How can a nanobody grip a surface that mixes long, charged side chains with nonpolar ones and exposed backbone? That is the problem posed by this arginine-rich site on the HTH arsR-type domain-containing protein of Pyrodictium occultum. All structures and binding outcomes here are computer predictions, not measurements.

Target: MVVMEVIFVEEHPLRARILQLLREHGAVYYSELLRSLEASRATLSWHLYVLLREGRVGAIRYRRYTIYYLRGRELEAVRSIAGRDRLFCSVLRDLAAGARPEEVAARYGISVRGLEGLRELARRLRGRLDEVCGEEQNVGE

Starting nanobody: EVQLVESGGGLVQAGESLRLSCAASGSVSSINYWGWYRQPPGKQREGVAAIYWNGDIEYAESVKGRFAISKANAKNTVYLQMNSLRPEDTAVYYCKVIYGEYIYWGQGTQVTVSS

This is the structural model for those sequences.
């Protein structure tokens, strides 16, 4: 059912707070949002759904985590995640270069489900991954 | 910033059609969300139709089959084709646009449907 109670809702303080946390941190894990906002899982998930449908927020799976970021600020999101996981940039680069998810999953020991959304994130950053991930280390040896 | 200009409202008789337009201006490259809302006399504003980030289109149940939302990306414009209008469709119609993380609202255009 399309109805206003889900899709056509007005602004809500919790969504404003989610957006603020994403601005401050670049990317935030679902469990971190849940702890920071003192909201039930159902309440948080509904507000995230609204933000996703509105295109204000993006989501990816990486390893076992669900991670949220602001659409339009993907470089900040990548920088944040890369600061927490040294393989993230390599995974993104392979996906951006067209490697199949199954191939990337096997290469890095990550499930295929644990790469959901990463190809789209890499596509949105096409040509700019070097700004946040640097150039490949194999060059000039 | 995004500025919105709505047009196409007016007074019509039941059964007739109107087409609303909402043009977004400013340095915008891509709009995340286009929506039409309405506020009937003495009531709260309610959703009418939306085009979401992924291209999905949704309608309020009361307008399904009668209204059609569409967009022209080259003109940064969203439309609402309103067919088979009824007196209960009388309202101020607003467009809502989401660009980046921010929401923008139009000024509203009056639609009045007489019996």
């Amino acid at each position: 059912m399309v109805v206003m109670e889900v899709i056509f809702v007005e602004e809500h303080p919790l969504r404003a707070r989610i957006l603020q946390l994403l601005r401050e941190h670049g990317a935030v894990y679902y469990s971190e949002l849940l702890r920071s906002l003192e909201a039930s899982r159902a309440t948080l998930s509904w507000h995230l759904y609204v933000l996703l449908r509105e295109g204000r927020v993006g989501a990816i799976r990486y390893r076992r985590y669900t991670i949220y970021y602001l659409r339009g600020r993907e470089l900040e999101a990548v920088r944040s995640i890369a600061g927490r996981d040294r393989l993230f940039c390599s995974v993104l680069r392979d996906l951006a270069a067209g490697a199949r998810p199954e191939e990337v999953a096997a290469r890095y020991g990550i499930s295929v489900r644990g790469l959901e959304g990463l190809r789209e994130l890499a596509r949105r950053l096409r040509g700019r991954l070097d700004e946040v991930c640097g150039e490949e280390q194999n060059v000039g040896e | 910033e995004v500025q919105l200009v709505e047009s196409g409202g007016g007074l019509v008789q039941a059964g007739e059609s109107l087409r609303l337009s909402c043009a977004a201006s400013g340095s915008v490259s891509s709009i995340n969300y286009w929506g039409w809302y309405r506020q009937p006399p003495g009531k709260q504003r309610e959703g009418v139709a939306a085009i979401y980030w992924n291209g999905d289109i949704e309608y309020a149940e009361s307008v399904k089959g009668r209204f059609a939302i569409s967009k022209a990306n080259a003109k940064n414009t969203v439309y609402l084709q309103m067919n088979s209008l009824r007196p209960e469709d009388t309202a101020v119609y607003y467009c809502k646009v989401i660009y980046g993380e921010y929401i923008y609202w139009g000024q509203g255009t009056q639609v009045t449907v007489s019996s």

Numbering runs sequentially along each chain, not by an antibody scheme. Every mutation is in the binder, and each mutant is compared with the reference, the best design so far.

## Mutant 1

Problem: What follows from changing tyrosine 52 to serine, tyrosine 59 to tryptophan and lysine 96 to leucine?

Solution: This is a far poorer predicted binder, with no reliable pose. Tyr52 in CDR2 lay against target Ile7 and Arg53, and Lys96 in CDR3 paired with target Glu54. Losing either could matter; Tyr59 had no steady contact.

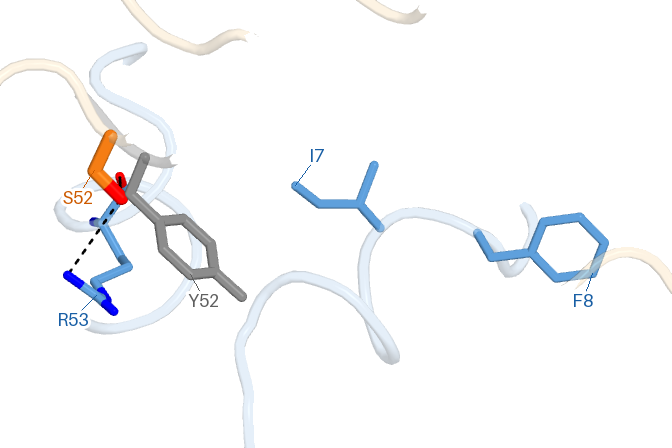
Tyrosine 52 to serine near target Ile7, Phe8 and Arg53, with the old side chain gray, the new orange and target residues blue. Only one of the repeated predictions is pictured each time, with dashes for its possible hydrogen bonds; the text follows the consensus of the predictions, so the two can differ.

## Mutant 2

Problem: How does glycine 100 to tyrosine, in CDR3, fare?

Solution: It makes a better predicted binder and becomes the reference. Glycine only grazed target Gly55, Arg56 and Arg71. Tyrosine rests on target Gly72, whose lack of a side chain probably lets the ring lie close to the backbone.

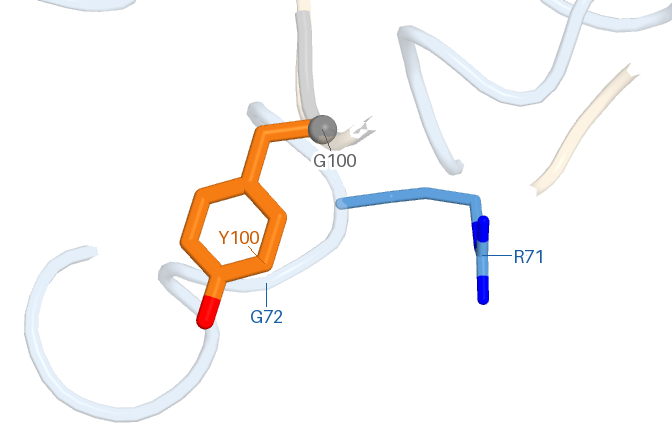
Glycine 100 to tyrosine beside target Arg71 and Gly72.

## Mutant 3

Problem: What about tyrosine 52 to phenylalanine, tyrosine 100 to tryptophan and tyrosine 102 to methionine?

Solution: The mutant is a poorer predicted binder. Trp100 adds contact with target Arg71, but two hydrogen bonds disappear: from position 52 to the target's Ile7 backbone, and from 102 to its Arg73. No single mutation can be blamed.

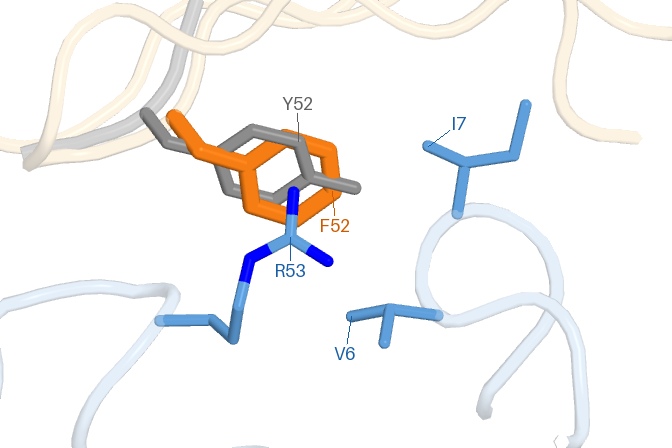
Tyrosine 52 to phenylalanine near target Val6, Ile7 and Arg53.

## Mutant 4

Problem: What comes of asparagine 32 to tyrosine, tryptophan 53 to glutamine, tyrosine 59 to tryptophan and glutamate 101 to tyrosine?

Solution: A poorer predicted binder results, in a shifted pose. Gln53 gives up the ring's contact with target Gly55 and Arg71, and Tyr101 cannot keep glutamate's salt bridges to target Arg23 and Arg73. New packing by Tyr32 and Tyr101 apparently fails to compensate.

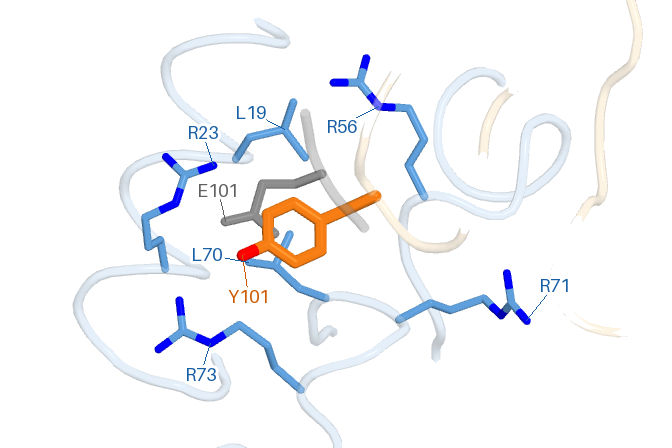
Glutamate 101 to tyrosine among target Arg23, Arg56, Leu70 and Arg73.

## Mutant 5

Problem: How do asparagine 32 to glutamine, alanine 50 to methionine and tyrosine 100 to serine fare together?

Solution: They give a much poorer predicted binder that cannot be placed with confidence. Serine removes the ring from target Gly72, and methionine may crowd the spot where Ala50 met target Ile7.

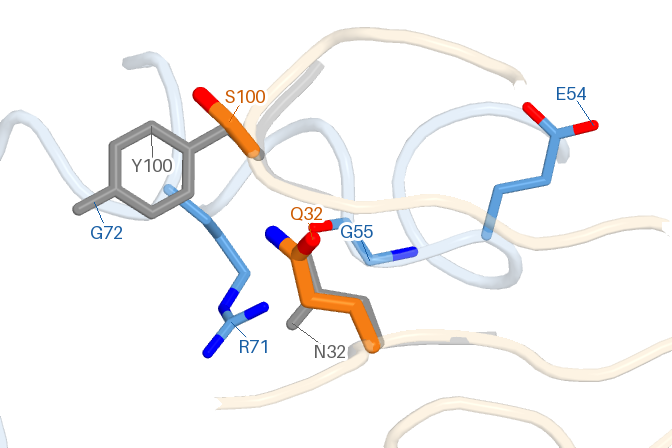
Asparagine 32 to glutamine and tyrosine 100 to serine, overlaid on the earlier pose near target Gly55 and Gly72.

## Mutant 6

Problem: What is the effect of tyrosine 33 to arginine, tyrosine 100 to histidine and isoleucine 103 to glycine?

Solution: The mutant is a far poorer predicted binder, without a dependable pose. The old side chains touched target Glu54, Gly72, and Glu11 with Arg56, respectively. All three contacts are disturbed at once, and the added positive charge may suit the arginine-rich site badly.

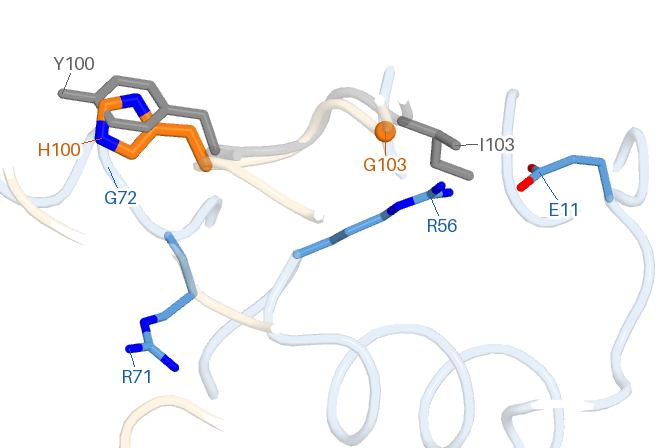
Tyrosine 100 to histidine and isoleucine 103 to glycine near target Glu11, Arg56, Arg71 and Gly72.

## Mutant 7

Problem: What does asparagine 32 to lysine, in CDR1, do alone?

Solution: It is a comparable predicted binder, so the reference stays. The hydrogen bond to the target's Gly55 backbone goes, while binder Trp53 gains a backbone bond to target Arg53. Asparagine's contact seems replaceable.

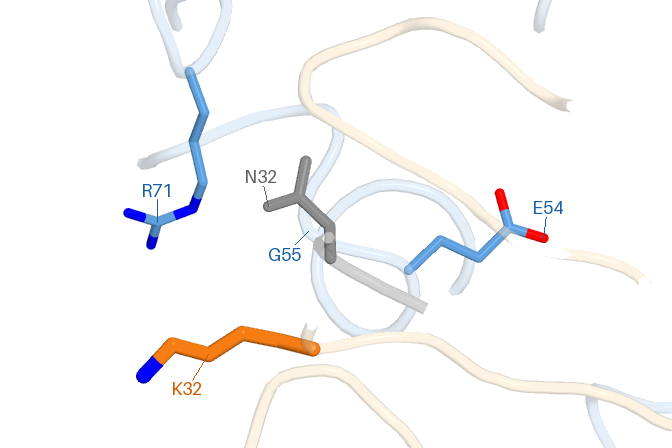
Asparagine 32 to lysine near target Glu54, Gly55 and Arg71.

## Mutant 8

Problem: How does CDR2 respond to tyrosine 52 to phenylalanine, tryptophan 53 to tyrosine and aspartate 56 to glutamate?

Solution: This better predicted binder is the new reference. Tyr53 still covers target Gly55 and Arg71, adding a hydrogen bond to the latter and a backbone bond to target Arg53. Glu56, one carbon longer than aspartate, forms a salt bridge with that same Arg53. These gains plausibly outweigh Phe52's lost contacts with target Val6 and Ile7.

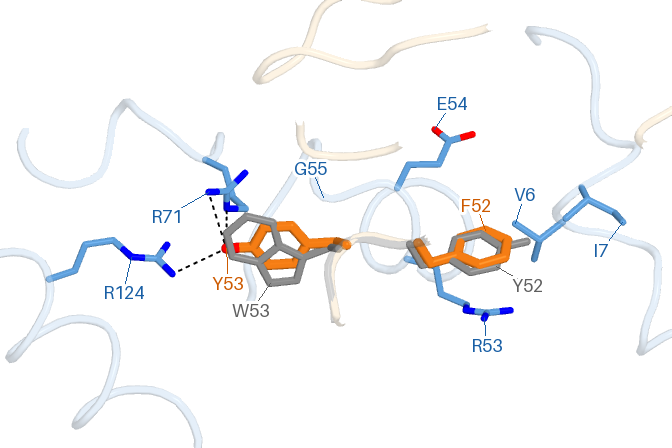
Tryptophan 53 to tyrosine and tyrosine 52 to phenylalanine near target Ile7, Arg53, Gly55 and Arg71.

## Mutant 9

Problem: What follows from tyrosine 33 to phenylalanine, isoleucine 98 to tyrosine, tyrosine 102 to leucine and isoleucine 103 to alanine?

Solution: The result is a better predicted binder, and all four carry forward. Tyr98 keeps isoleucine's packing against target Glu54 and Arg56 and adds a hydrogen bond to that arginine. Phe33 still touches target Glu54, while Leu102 and Ala103 make no steady contact. Framework Tyr37 gains a bond to the target's Phe8 backbone and, with binder Arg45, meets target Val9.

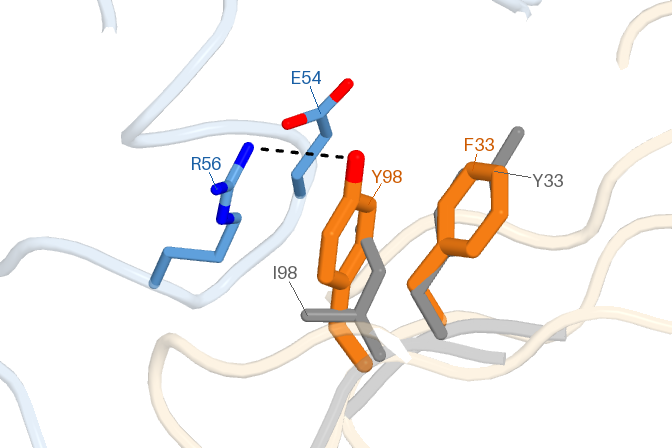
Isoleucine 98 to tyrosine and tyrosine 33 to phenylalanine beside target Glu54 and Arg56.

## Mutant 10

Problem: What about asparagine 32 to methionine, phenylalanine 52 to methionine, glutamate 56 to glutamine and glutamate 101 to leucine?

Solution: This is a much poorer predicted binder, and no trustworthy pose emerges. Target Arg53 is deprived of both a ring and a salt-bridge partner. Removing two negative charges probably hurts beside so many arginines.

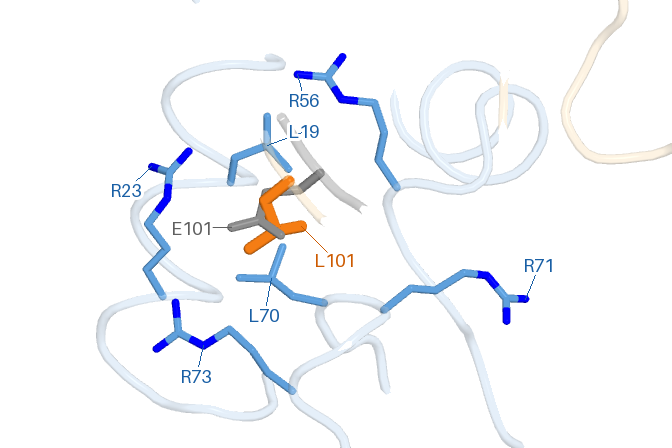
Glutamate 101 to leucine, overlaid on the earlier pose near target Arg23, Arg56, Leu70 and Arg73.

## Mutant 11

Problem: What comes of alanine 50 to leucine, phenylalanine 52 to tryptophan, tyrosine 98 to leucine and tyrosine 100 to phenylalanine?

Solution: They make a far poorer predicted binder. The pose moves, binder Leu50 and Tyr37 leave target Ile7, and Leu98 cannot hydrogen-bond to target Arg56. Phe100 keeps tyrosine's contacts, so the trouble may lie elsewhere.

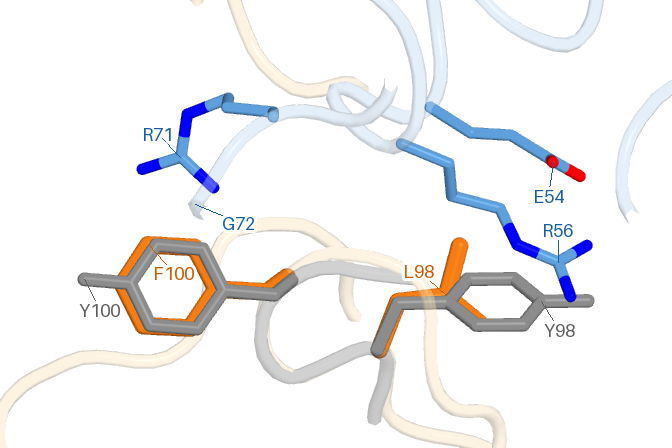
Tyrosine 100 to phenylalanine and tyrosine 98 to leucine near target Glu54, Arg56, Arg71 and Gly72.

## Mutant 12

Problem: How does tyrosine 98 to valine fare alone?

Solution: Valine yields a poorer predicted binder. It still touches target Arg56 but loses the hydrogen bond and the packing on target Glu54, which now pairs with binder Lys96. Binder Tyr37 also loses its bond to target Phe8. Tyrosine's reach and hydroxyl probably both help.

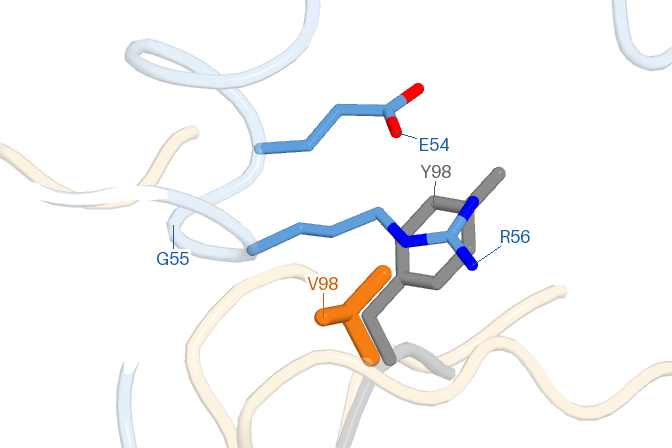
Tyrosine 98 to valine beside target Glu54, Gly55 and Arg56.

## Mutant 13

Problem: What does alanine 50 to leucine, in CDR2, do by itself?

Solution: It makes a far poorer predicted binder. Alanine's contact with target Ile7 vanishes, the pose shifts, and binder Tyr37 releases target Phe8 and Val9. Leucine is probably too bulky here, which could also explain mutant 11.

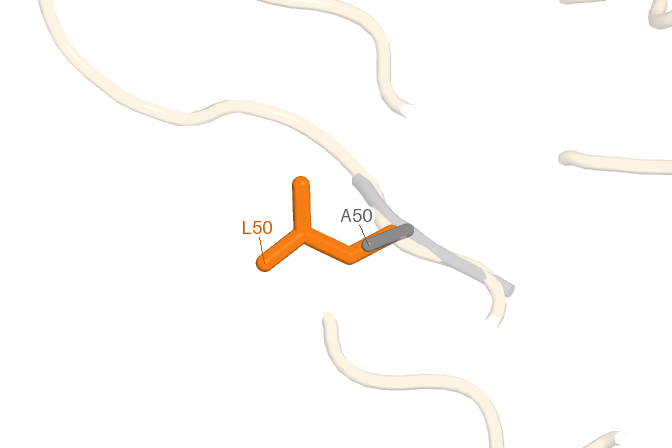
Alanine 50 to leucine, with the old binder overlaid on the new pose and no target residue near enough to draw.

## Mutant 14

Problem: What is the effect of asparagine 32 to serine, phenylalanine 52 to tyrosine, tyrosine 59 to leucine and tyrosine 98 to lysine?

Solution: A much poorer predicted binder results, with its pose unresolved. Lys98 is a plausible cause, since it puts a positive charge where a ring met target Arg56, but it is not tested alone.

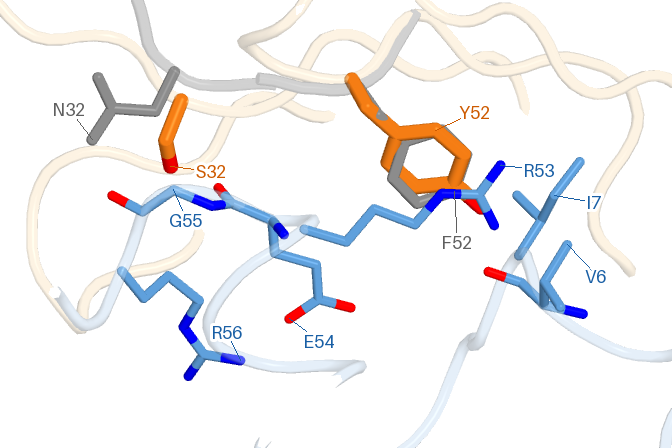
Phenylalanine 52 to tyrosine and asparagine 32 to serine, overlaid on the earlier pose near target Ile7, Arg53 and Gly55.

## Mutant 15

Problem: How do asparagine 32 to serine, phenylalanine 52 to tyrosine, tyrosine 53 to tryptophan and glutamate 101 to tryptophan fare?

Solution: The mutant is a far poorer predicted binder, although Ser32, Tyr52 and Trp101 all add contacts. Trp53 lacks tyrosine's hydrogen bonds to target Arg71 and Arg124, and position 101 loses its charge. These losses may outweigh the extra packing.

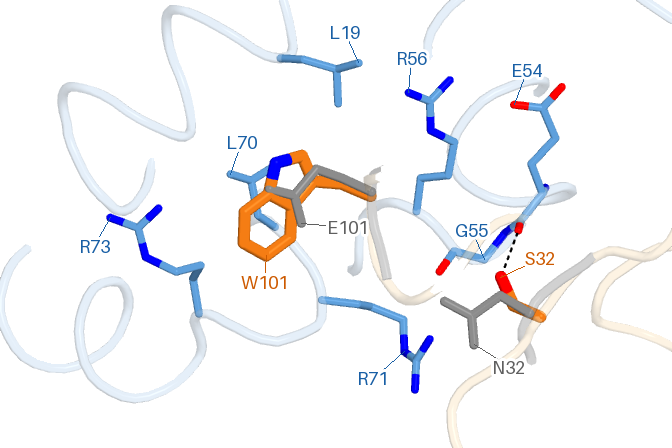
Glutamate 101 to tryptophan and asparagine 32 to serine near target Gly55, Arg56, Leu70 and Arg73.

## Mutant 16

Problem: What follows from alanine 50 to glycine, tyrosine 53 to phenylalanine, glutamate 56 to serine and tyrosine 100 to tryptophan?

Solution: This is a much poorer predicted binder. Gly50 only brushes target Ile7, Phe53 has no hydroxyl for target Arg71 and Arg124, and Ser56 reduces the salt bridge with target Arg53 to a hydrogen bond. Trp100 keeps the old contacts. The losses probably add up.

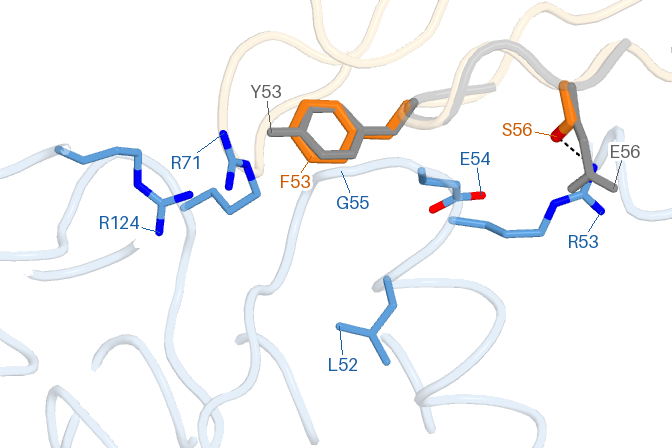
Tyrosine 53 to phenylalanine and glutamate 56 to serine near target Arg53, Arg71 and Arg124.

## The resulting design

Mutant 9 is the best overall and a far better predicted binder than the start, with a confidently modelled interface. It includes the mutations of mutants 2 and 8.

Final sequence: EVQLVESGGGLVQAGESLRLSCAASGSVSSINFWGWYRQPPGKQREGVAAIFYNGEIEYAESVKGRFAISKANAKNTVYLQMNSLRPEDTAVYYCKVYYYELAYWGQGTQVTVSS

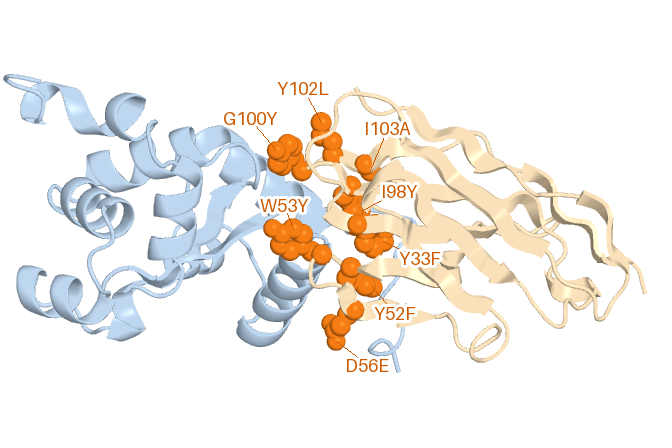
The final complex, with the target pale blue, the binder pale orange and side chains that differ from the start as orange spheres.

## What the target wants

The predictions favor binder tyrosines along the target's stretches from Arg53 to Arg56 and Arg71 to Gly72. Tyr100 supplies a ring against target Arg71 and Gly72, while Tyr98 packs on target Glu54 and Arg56 and bonds to the latter. Single mutations support both. Position 50 should remain alanine against target Ile7, apparently letting framework Tyr37 reach target Phe8 and Val9.

Combined mutations suggest keeping binder Tyr53 for hydrogen bonds to target Arg71 and Arg124, Phe52 and Glu56 for target Arg53, and Glu101 beside target Arg56 and Leu70. Position 32 tolerates lysine. The predictions disfavor bulk at 50, valine at 98 and, less certainly, trading the glutamates or tyrosine hydroxyls for extra nonpolar surface.